Student: The target is the Galaxin-like repeats domain-containing protein from Ridgeia piscesae.

Its sequence: MSRLQLVLCGLLLIACGSEGWFSDRKECSGTPYNSFTHLCCSDTLHEKTGFNDCCQGELYDKRTAFCWMSYSLMSYTLKCSGKPYHFRKEKCCGGQIMPTYDPSVDCCDGQIIDTSKYVCQKGNVKPL

The starting nanobody: QVQLQESGGGLVQAGGSLRLSCAASGTTSRILVSGWYRQAPGKEREFVATINLLGATKYADSVKGRFTISRDNAKNTVYLQMNSLKPEDTAVYYCAVLILDEGPDPELYTYWGQGTQVTVSS

This is the structural model for those sequences.
Amino acid sequence: MSRLQLVLCGLLLIACGSEGWFSDRKECSGTPYNSFTHLCCSDTLHEKTGFNDCCQGELYDKRTAFCWMSYSLMSYTLKCSGKPYHFRKEKCCGGQIMPTYDPSVDCCDGQIIDTSKYVCQKGNVKPL
Amino acid sequence: QVQLQESGGGLVQAGGSLRLSCAASGTTSRILVSGWYRQAPGKEREFVATINLLGATKYADSVKGRFTISRDNAKNTVYLQMNSLKPEDTAVYYCAVLILDEGPDPELYTYWGQGTQVTVSS
Repeated sequence: MSRLQLVLCGLLLIACGSEGWFSDRKECSGTPYNSFTHLCCSDTLHEKTGFNDCCQGELYDKRTAFCWMSYSLMSYTLKCSGKPYHFRKEKCCGGQIMPTYDPSVDCCDGQIIDTSKYVCQKGNVKPL
Repeated sequence: QVQLQESGGGLVQAGGSLRLSCAASGTTSRILVSGWYRQAPGKEREFVATINLLGATKYADSVKGRFTISRDNAKNTVYLQMNSLKPEDTAVYYCAVLILDEGPDPELYTYWGQGTQVTVSS
């Protein structure tokens, strides 16, 4: 919002007391919008949902992806021998997907092992 | 400890070419994204190019068609081929990588190189 617009707003209208009028007026392809309630992504205006955001012109869901350093959109989904997995919950062990938070399993040099029976020592599976 | 070593910078005349390299060492963890960023004197660091694990690339509008990012997974190295260089490309160029540490609580880490100077004379 320009200084002239703020002055005119302050001089002309009592109703011009909304914080949206004074704080954050942006344009999306020439259309003004309130950046507290909307976002502009690839010249299209979207309502904010608490989960959506824009990464270099690509609208995305923050629950499934992230924008690395504001420039590179990266899905939490990776592939393990062609099968999808979520790298915050799982990992790829020798072409097989395994949970990352399950203490009953571990990955030892590409082999999934049962930690109640085995231990991984320097990449070698050893019985307990 | 992850270390990034940039090379290939220098002085070149406008219209010339340079090839930057960034070799990553000290990790066997997955590199999810590699990128190049640049900072001219008195300006903020700006995006140049990225390449992700699947080979997908993105470029700043100012370098599209002139710059090509690529990588050699065997050498753990990312490259930036810079053609048709202009004086406005003069900057310190930084390599950056995003690494996934696949422990029990997976964490993402960003590492930066020390930078290499590119100077394009008119």

Tutor: All structures and binding changes here are computational predictions, not observations.

Student: The first candidate has isoleucine in place of the binder's Val97, which grazes target Trp68, and aspartate in place of Leu98, which rests against target Phe66 and Trp68. Tell me what that does to affinity.

Tutor: It is predicted to lower it sharply, leaving no reliable binding arrangement. A short, charged aspartate probably suits those aromatic rings poorly, though the isoleucine may contribute. The starting design stays.

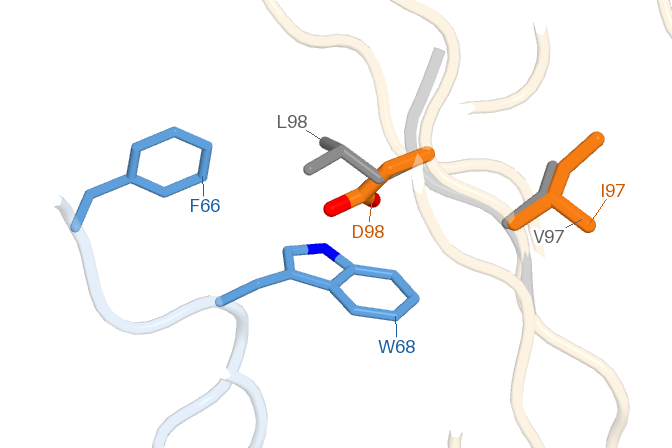
Aspartate at 98 and isoleucine at 97 near target Phe66 and Trp68, with old side chains gray, new ones orange and target residues blue. Each close-up shows one of several predicted models, with close polar atoms joined by dashes; a bond that most other predictions lack is treated as absent in the text.

Student: Next is methionine in place of Arg30, which hydrogen-bonds to target Tyr85, and tryptophan in place of Ala96, which touches target Trp68. Gain, loss or neutral?

Tutor: A predicted loss, so neither is kept. Met30 meets target Leu78 instead of Tyr85. Trp96 still touches target Trp68, but binder Val33 no longer does, suggesting that the large ring crowds this spot.

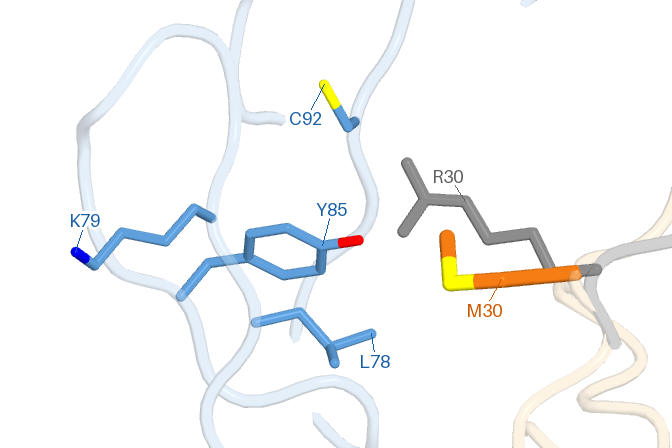
Methionine at 30, with target Leu78, Lys79 and Tyr85.

Student: Suppose we put tyrosine in place of Leu32, which contacts target Met74 and Phe87, and leucine in place of Pro104, which brushes target Thr100 and Tyr101. Should we expect improvement?

Tutor: No, expect a steep decline, and both are dropped. The complex is too uncertain for its contacts to explain why, but tyrosine may be too bulky for the space Leu32 fills.

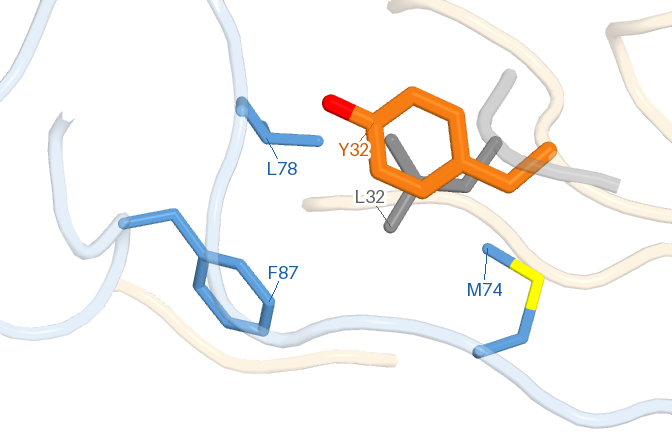
Tyrosine at 32, with target Met74, Leu78 and Phe87.

Student: Take valine in place of Pro106 and proline in place of Tyr109. Pro106 lies against target Arg88 and Thr100, its backbone hydrogen-bonding to that arginine, while Tyr109 has no lasting contact. Weaker or stronger?

Tutor: Stronger, by prediction, making this the best design so far. Val106 keeps only the backbone bond. Binder Val33 and Asn52 now reach target Met74, and Asn52 bonds to the backbone of target Leu73, although binder Arg30 releases target Tyr85. Proline restricts the backbone, so relocating it may reshape the CDR3 loop and reseat the binder.

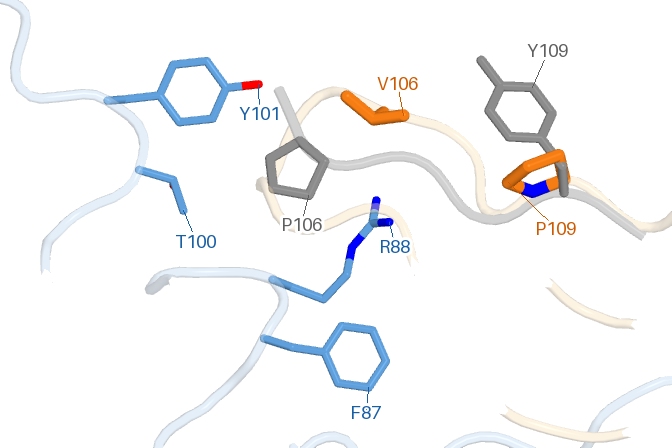
Valine at 106 and proline at 109, with target Phe87, Arg88 and Thr100.

Student: Is that design improved by aspartate in place of Gly103 and valine in place of Leu108? The glycine's backbone hydrogen-bonds to target Phe87 and Arg88, and the leucine sits against target Phe66 and Phe87.

Tutor: It appears not; predicted binding is far worse, with no dependable placement, so both are discarded. The loop may need glycine's backbone freedom, or valine may be too short to reach the rings.

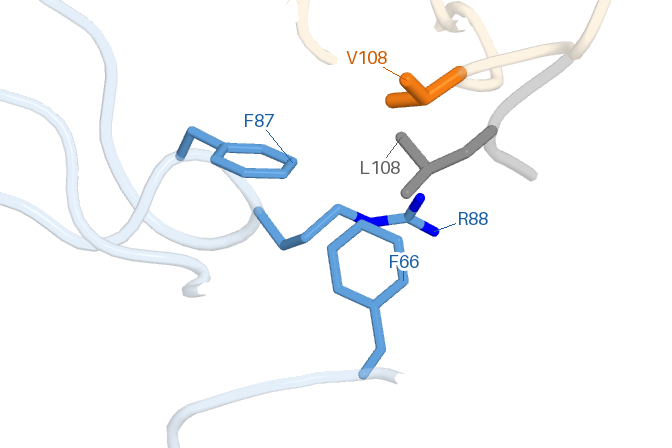
Valine at 108, with target Phe66, Phe87 and Arg88.

Student: Now isoleucine goes in place of both Val33, which contacts target Trp68 and Met74, and Leu53, which touches the same methionine. Choose a label: beneficial, detrimental or neutral.

Tutor: Beneficial in the prediction, and both carry forward. Ile33 keeps valine's contacts and adds target Ser72, while Ile53 stays on target Met74. The extra carbon at 33 plausibly fills a small gap, though neither substitution is assessed alone.

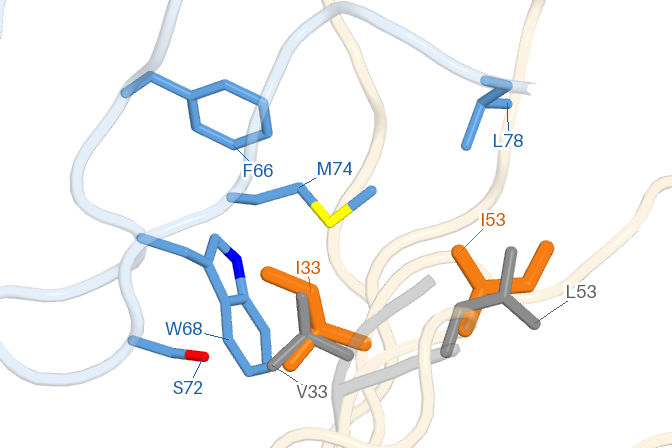
Isoleucines at 33 and 53, with target Trp68, Ser72 and Met74.

Student: Tell me what happens to affinity with glutamate in place of both Leu100, which leans on target Leu78 and Phe87, and Asp101, which skims target Arg88.

Tutor: Predicted affinity is about unchanged, so neither is adopted. Glu100 only grazes target Phe87, and Glu101 stays marginal. Among other shifts, binder Ile33 gains target Phe66 and binder Leu54 gains target Leu78, perhaps offsetting the lost hydrophobic contact.

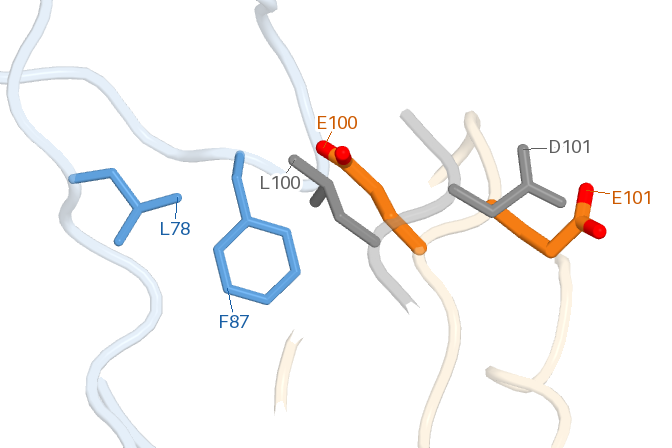
Glutamates at 100 and 101, with target Leu78 and Phe87.

Student: Consider glycine in place of Asn52, which touches target Met74, and tyrosine in place of Leu108, against target Phe66 and Phe87. Is this candidate a gain, a loss or neutral?

Tutor: Neutral as modelled, and the best design so far stands. Tyr108 holds both rings and adds target Arg88, but Gly52 has no stable contact, and binder Val106 loses its backbone bond. New hydrogen bonds from binder Thr50 and Lys58 may help balance the losses.

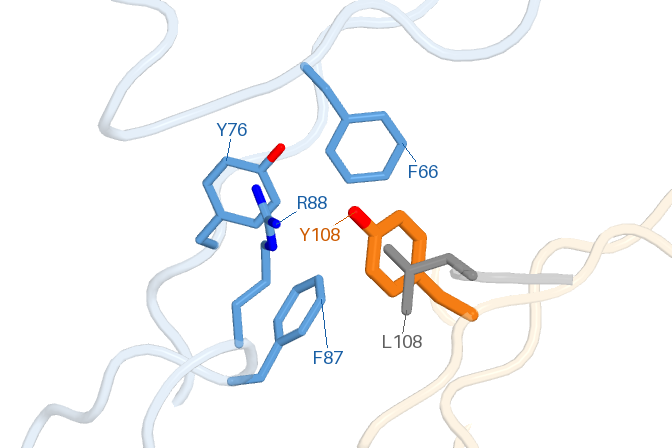
Tyrosine at 108, with target Phe66, Phe87 and Arg88.

Student: If we introduce isoleucine in place of Leu32, now on target Phe87, and arginine in place of Leu98, on target Phe66 and Trp68, should the binder improve?

Tutor: No, expect no meaningful change, so neither is kept. Both retain those partners, although Arg98 brings its positive charge near target Arg88. Arginine's long carbon stem can probably stand in for leucine against the rings, as the earlier, shorter aspartate may not.

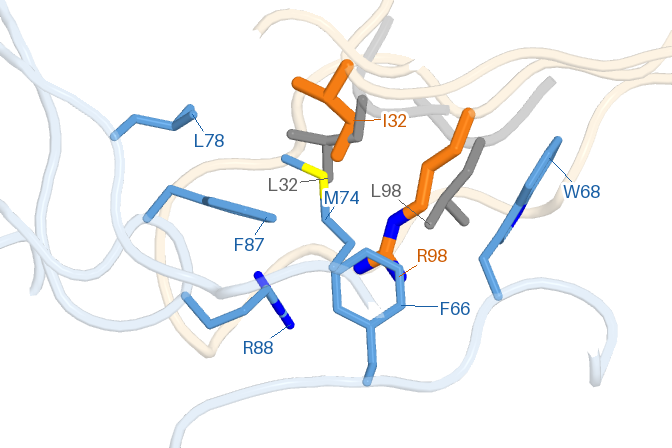
Arginine at 98 and isoleucine at 32, with target Phe66, Trp68, Phe87 and Arg88.

Student: Weaker or stronger: threonine in place of Glu107, which just brushes target Arg88, with aspartate in place of Pro109, which has no regular partner?

Tutor: Neither, the prediction says, and both are left behind. Neither new residue holds a contact, so these positions probably matter little for direct recognition. The proline at 109 also seems unnecessary for maintaining the earlier gain.

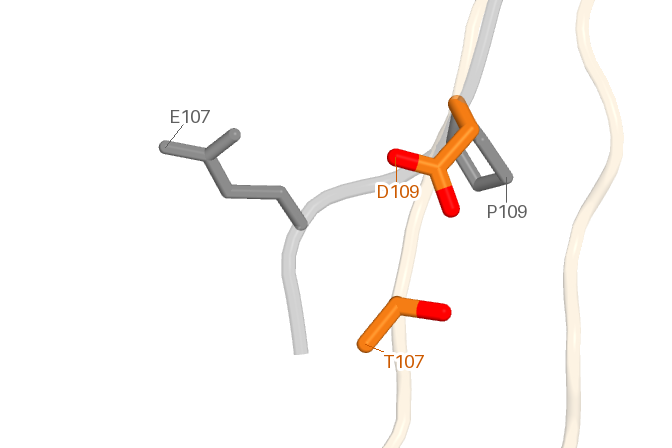
Threonine at 107 and aspartate at 109, with no target residue near enough to draw.

Student: Is the binder improved by glutamine in place of Glu107, at the edge of target Arg88, and phenylalanine in place of Leu108, on target Phe66 and Phe87?

Tutor: It appears not; computed binding hardly moves, and the design stays as it is. Gln107 makes no persistent contact. Phe108 keeps both rings and adds target Arg88, while binder Val106 loses its bond to that arginine, apparently the same even trade as with tyrosine.

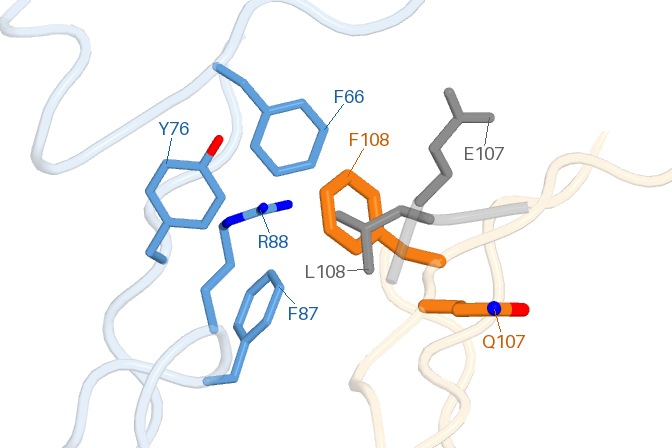
Phenylalanine at 108 and glutamine at 107, with target Phe66, Phe87 and Arg88.

Student: Next is glutamate in place of Ile33, which contacts target Trp68, Ser72 and Met74, and tryptophan in place of Leu54, which has no settled contact. Beneficial, detrimental or neutral?

Tutor: Predicted to be detrimental, so both go. Glu33 touches target Trp68 and hydrogen-bonds to target Ser72, but it and binder Asn52 lose target Met74. Trp54 reaches target Leu78. The new contacts may not repay the cost of stripping water from a charge in a hydrophobic patch.

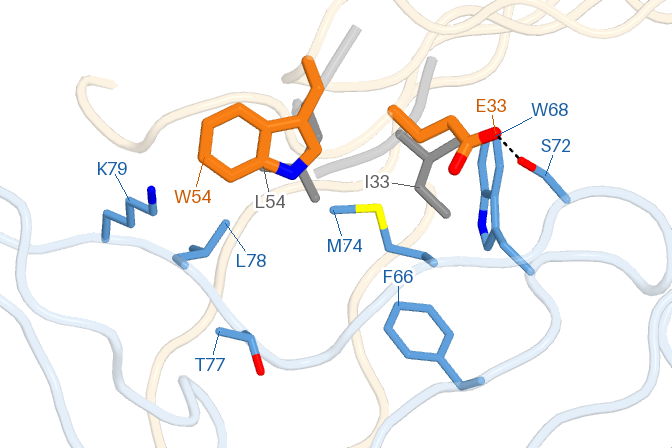
Glutamate at 33 and tryptophan at 54, with target Trp68, Ser72, Met74 and Leu78.

Student: Tell me how affinity responds to lysine in place of Leu98, against target Phe66 and Trp68, and methionine in place of Leu108, against target Phe66 and Phe87.

Tutor: It is expected to stay about level, so the leucines remain. Lys98 keeps both rings, again suggesting that a long carbon stem suffices. Met108 exchanges target Phe66 for Arg88, while binder Leu32 picks up the vacated ring.

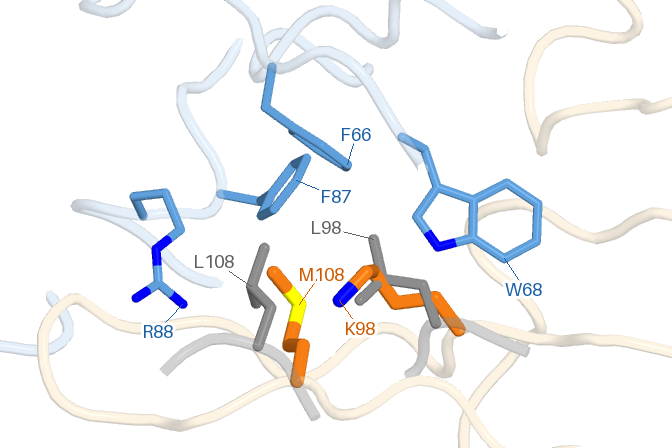
Methionine at 108 and lysine at 98, with target Phe66, Trp68, Phe87 and Arg88.

Student: Label this one gain, loss or neutral: lysine in place of Thr50, which touches target Trp68 and Ser72, and tyrosine in place of Leu108, beside target Phe66 and Phe87.

Tutor: A large predicted loss, with no trustworthy complex, and it is set aside. Tyr108 is tolerated in an earlier candidate, so suspicion falls on Lys50, perhaps too long or too charged for threonine's place.

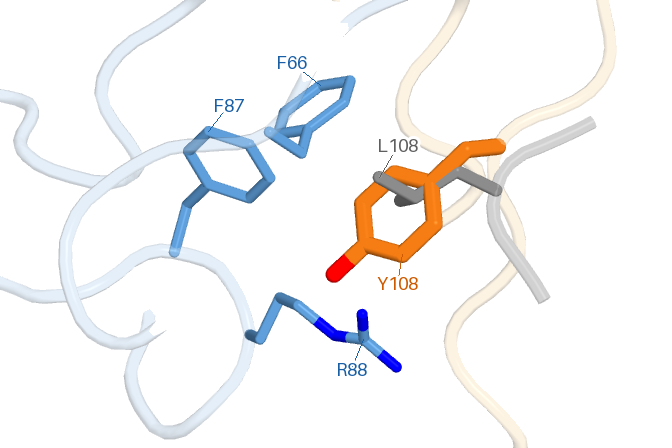
Tyrosine at 108, shown with target Phe66, Phe87 and Arg88.

Student: Should we expect improvement from leucine in place of Ala96, on target Trp68, and arginine in place of Pro104, now resting on target Thr100 and Tyr101?

Tutor: Yes, improvement is expected, and both join the best design so far. Leu96 keeps target Trp68 and adds Met69, while Arg104 forms a salt bridge with target Asp106. Binder Arg30, Thr50 and Gly103 also gain hydrogen bonds. Leucine may fill space without tryptophan's crowding, and the charge pair may anchor the loop, but their shares cannot be separated.

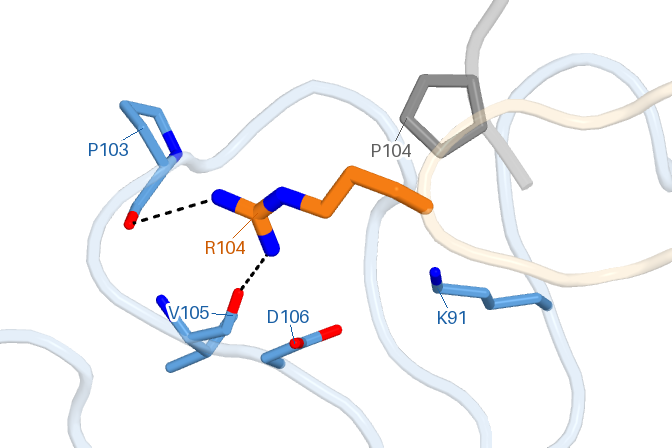
Arginine at 104, with target Lys91, Pro103, Val105 and Asp106.

Student: Now take tryptophan in place of Leu32, nestled among target Met74, Leu78 and Phe87, and isoleucine in place of Leu54, which skims target Met74 and Ser75. Weaker or stronger?

Tutor: Much weaker in the prediction, so neither is retained. No credible binding arrangement emerges to inspect, but the parallel with tyrosine suggests that large rings fit poorly at 32.

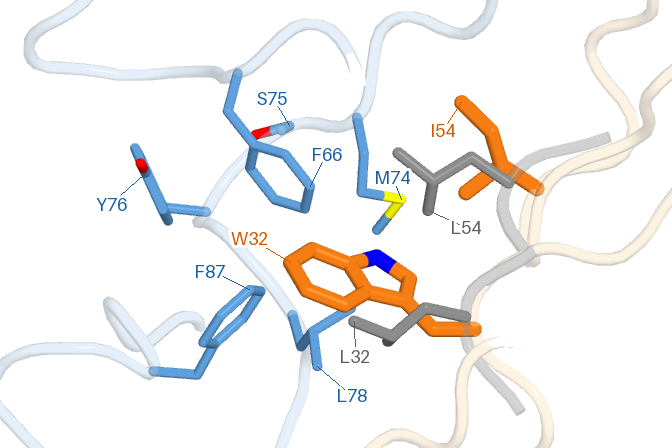
Tryptophan at 32 and isoleucine at 54, with target Met74, Ser75, Leu78 and Phe87.

Student: Is the binder improved by phenylalanine in place of Thr50, which hydrogen-bonds to target Ser72, and tyrosine in place of Leu100, which touches target Phe87?

Tutor: It appears not; modelled binding worsens, and both are dropped. Phe50 spreads over target Trp68, Met69, Tyr71 and Ser72, and Tyr100 adds target Leu78. Yet the hydrogen bond at 50 disappears, along with those from binder Arg30 to target Lys79 and binder Gly103 to target Lys91. The added bulk may push polar partners out of alignment.

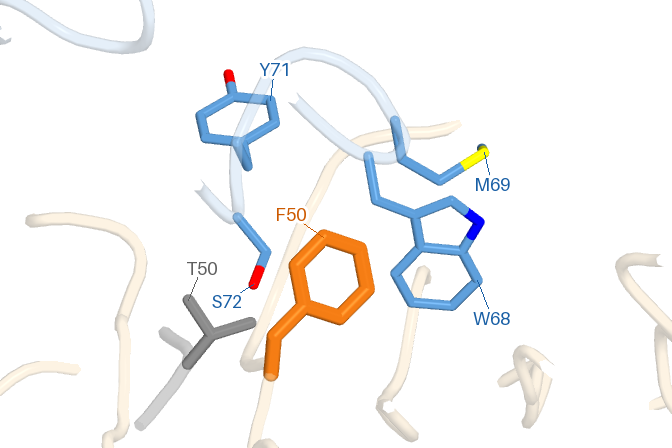
Phenylalanine at 50, with target Trp68, Met69, Tyr71 and Ser72.

Student: Which design is best overall?

Tutor: The one carrying Ile33, Ile53, Leu96, Arg104, Val106 and Pro109. It is predicted to bind far better than the start, with moderate confidence in its interface.

Its sequence: QVQLQESGGGLVQAGGSLRLSCAASGTTSRILISGWYRQAPGKEREFVATINILGATKYADSVKGRFTISRDNAKNTVYLQMNSLKPEDTAVYYCLVLILDEGRDVELPTYWGQGTQVTVSS

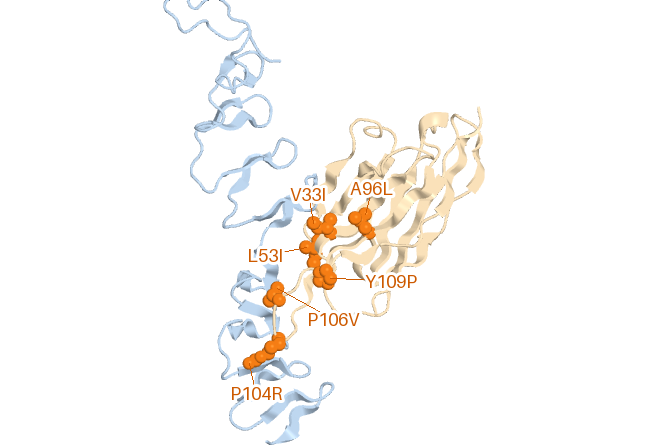
The whole final complex, with the target pale blue, the binder pale orange and side chains that differ from the start as orange spheres.

Student: What does this target want from a binder?

Tutor: The predictions favor medium-sized hydrophobic side chains over target Phe66, Trp68, Met69, Met74 and Phe87. Binder Leu32, Ile33, Ile53, Leu96, Leu98, Leu100 and Leu108 supply them, while framework Tyr37, Phe47 and Trp112 cover target Met69 and Tyr71. Position 98 tolerates long, positively charged residues and 108 tolerates rings or methionine, without evident benefit.

They also favor polar links from binder to target: Thr50 to Ser72, Thr110 to Trp68, Arg104 to Asp106, and the backbones of Gly103 and Val106 to Lys91 and Arg88.

In the binder, they argue against large rings at 32, 50 or 96, acids at 33 or 98, lysine at 50, and aspartate at 103 combined with valine at 108. Because the substitutions come in pairs, each single-position preference remains an inference.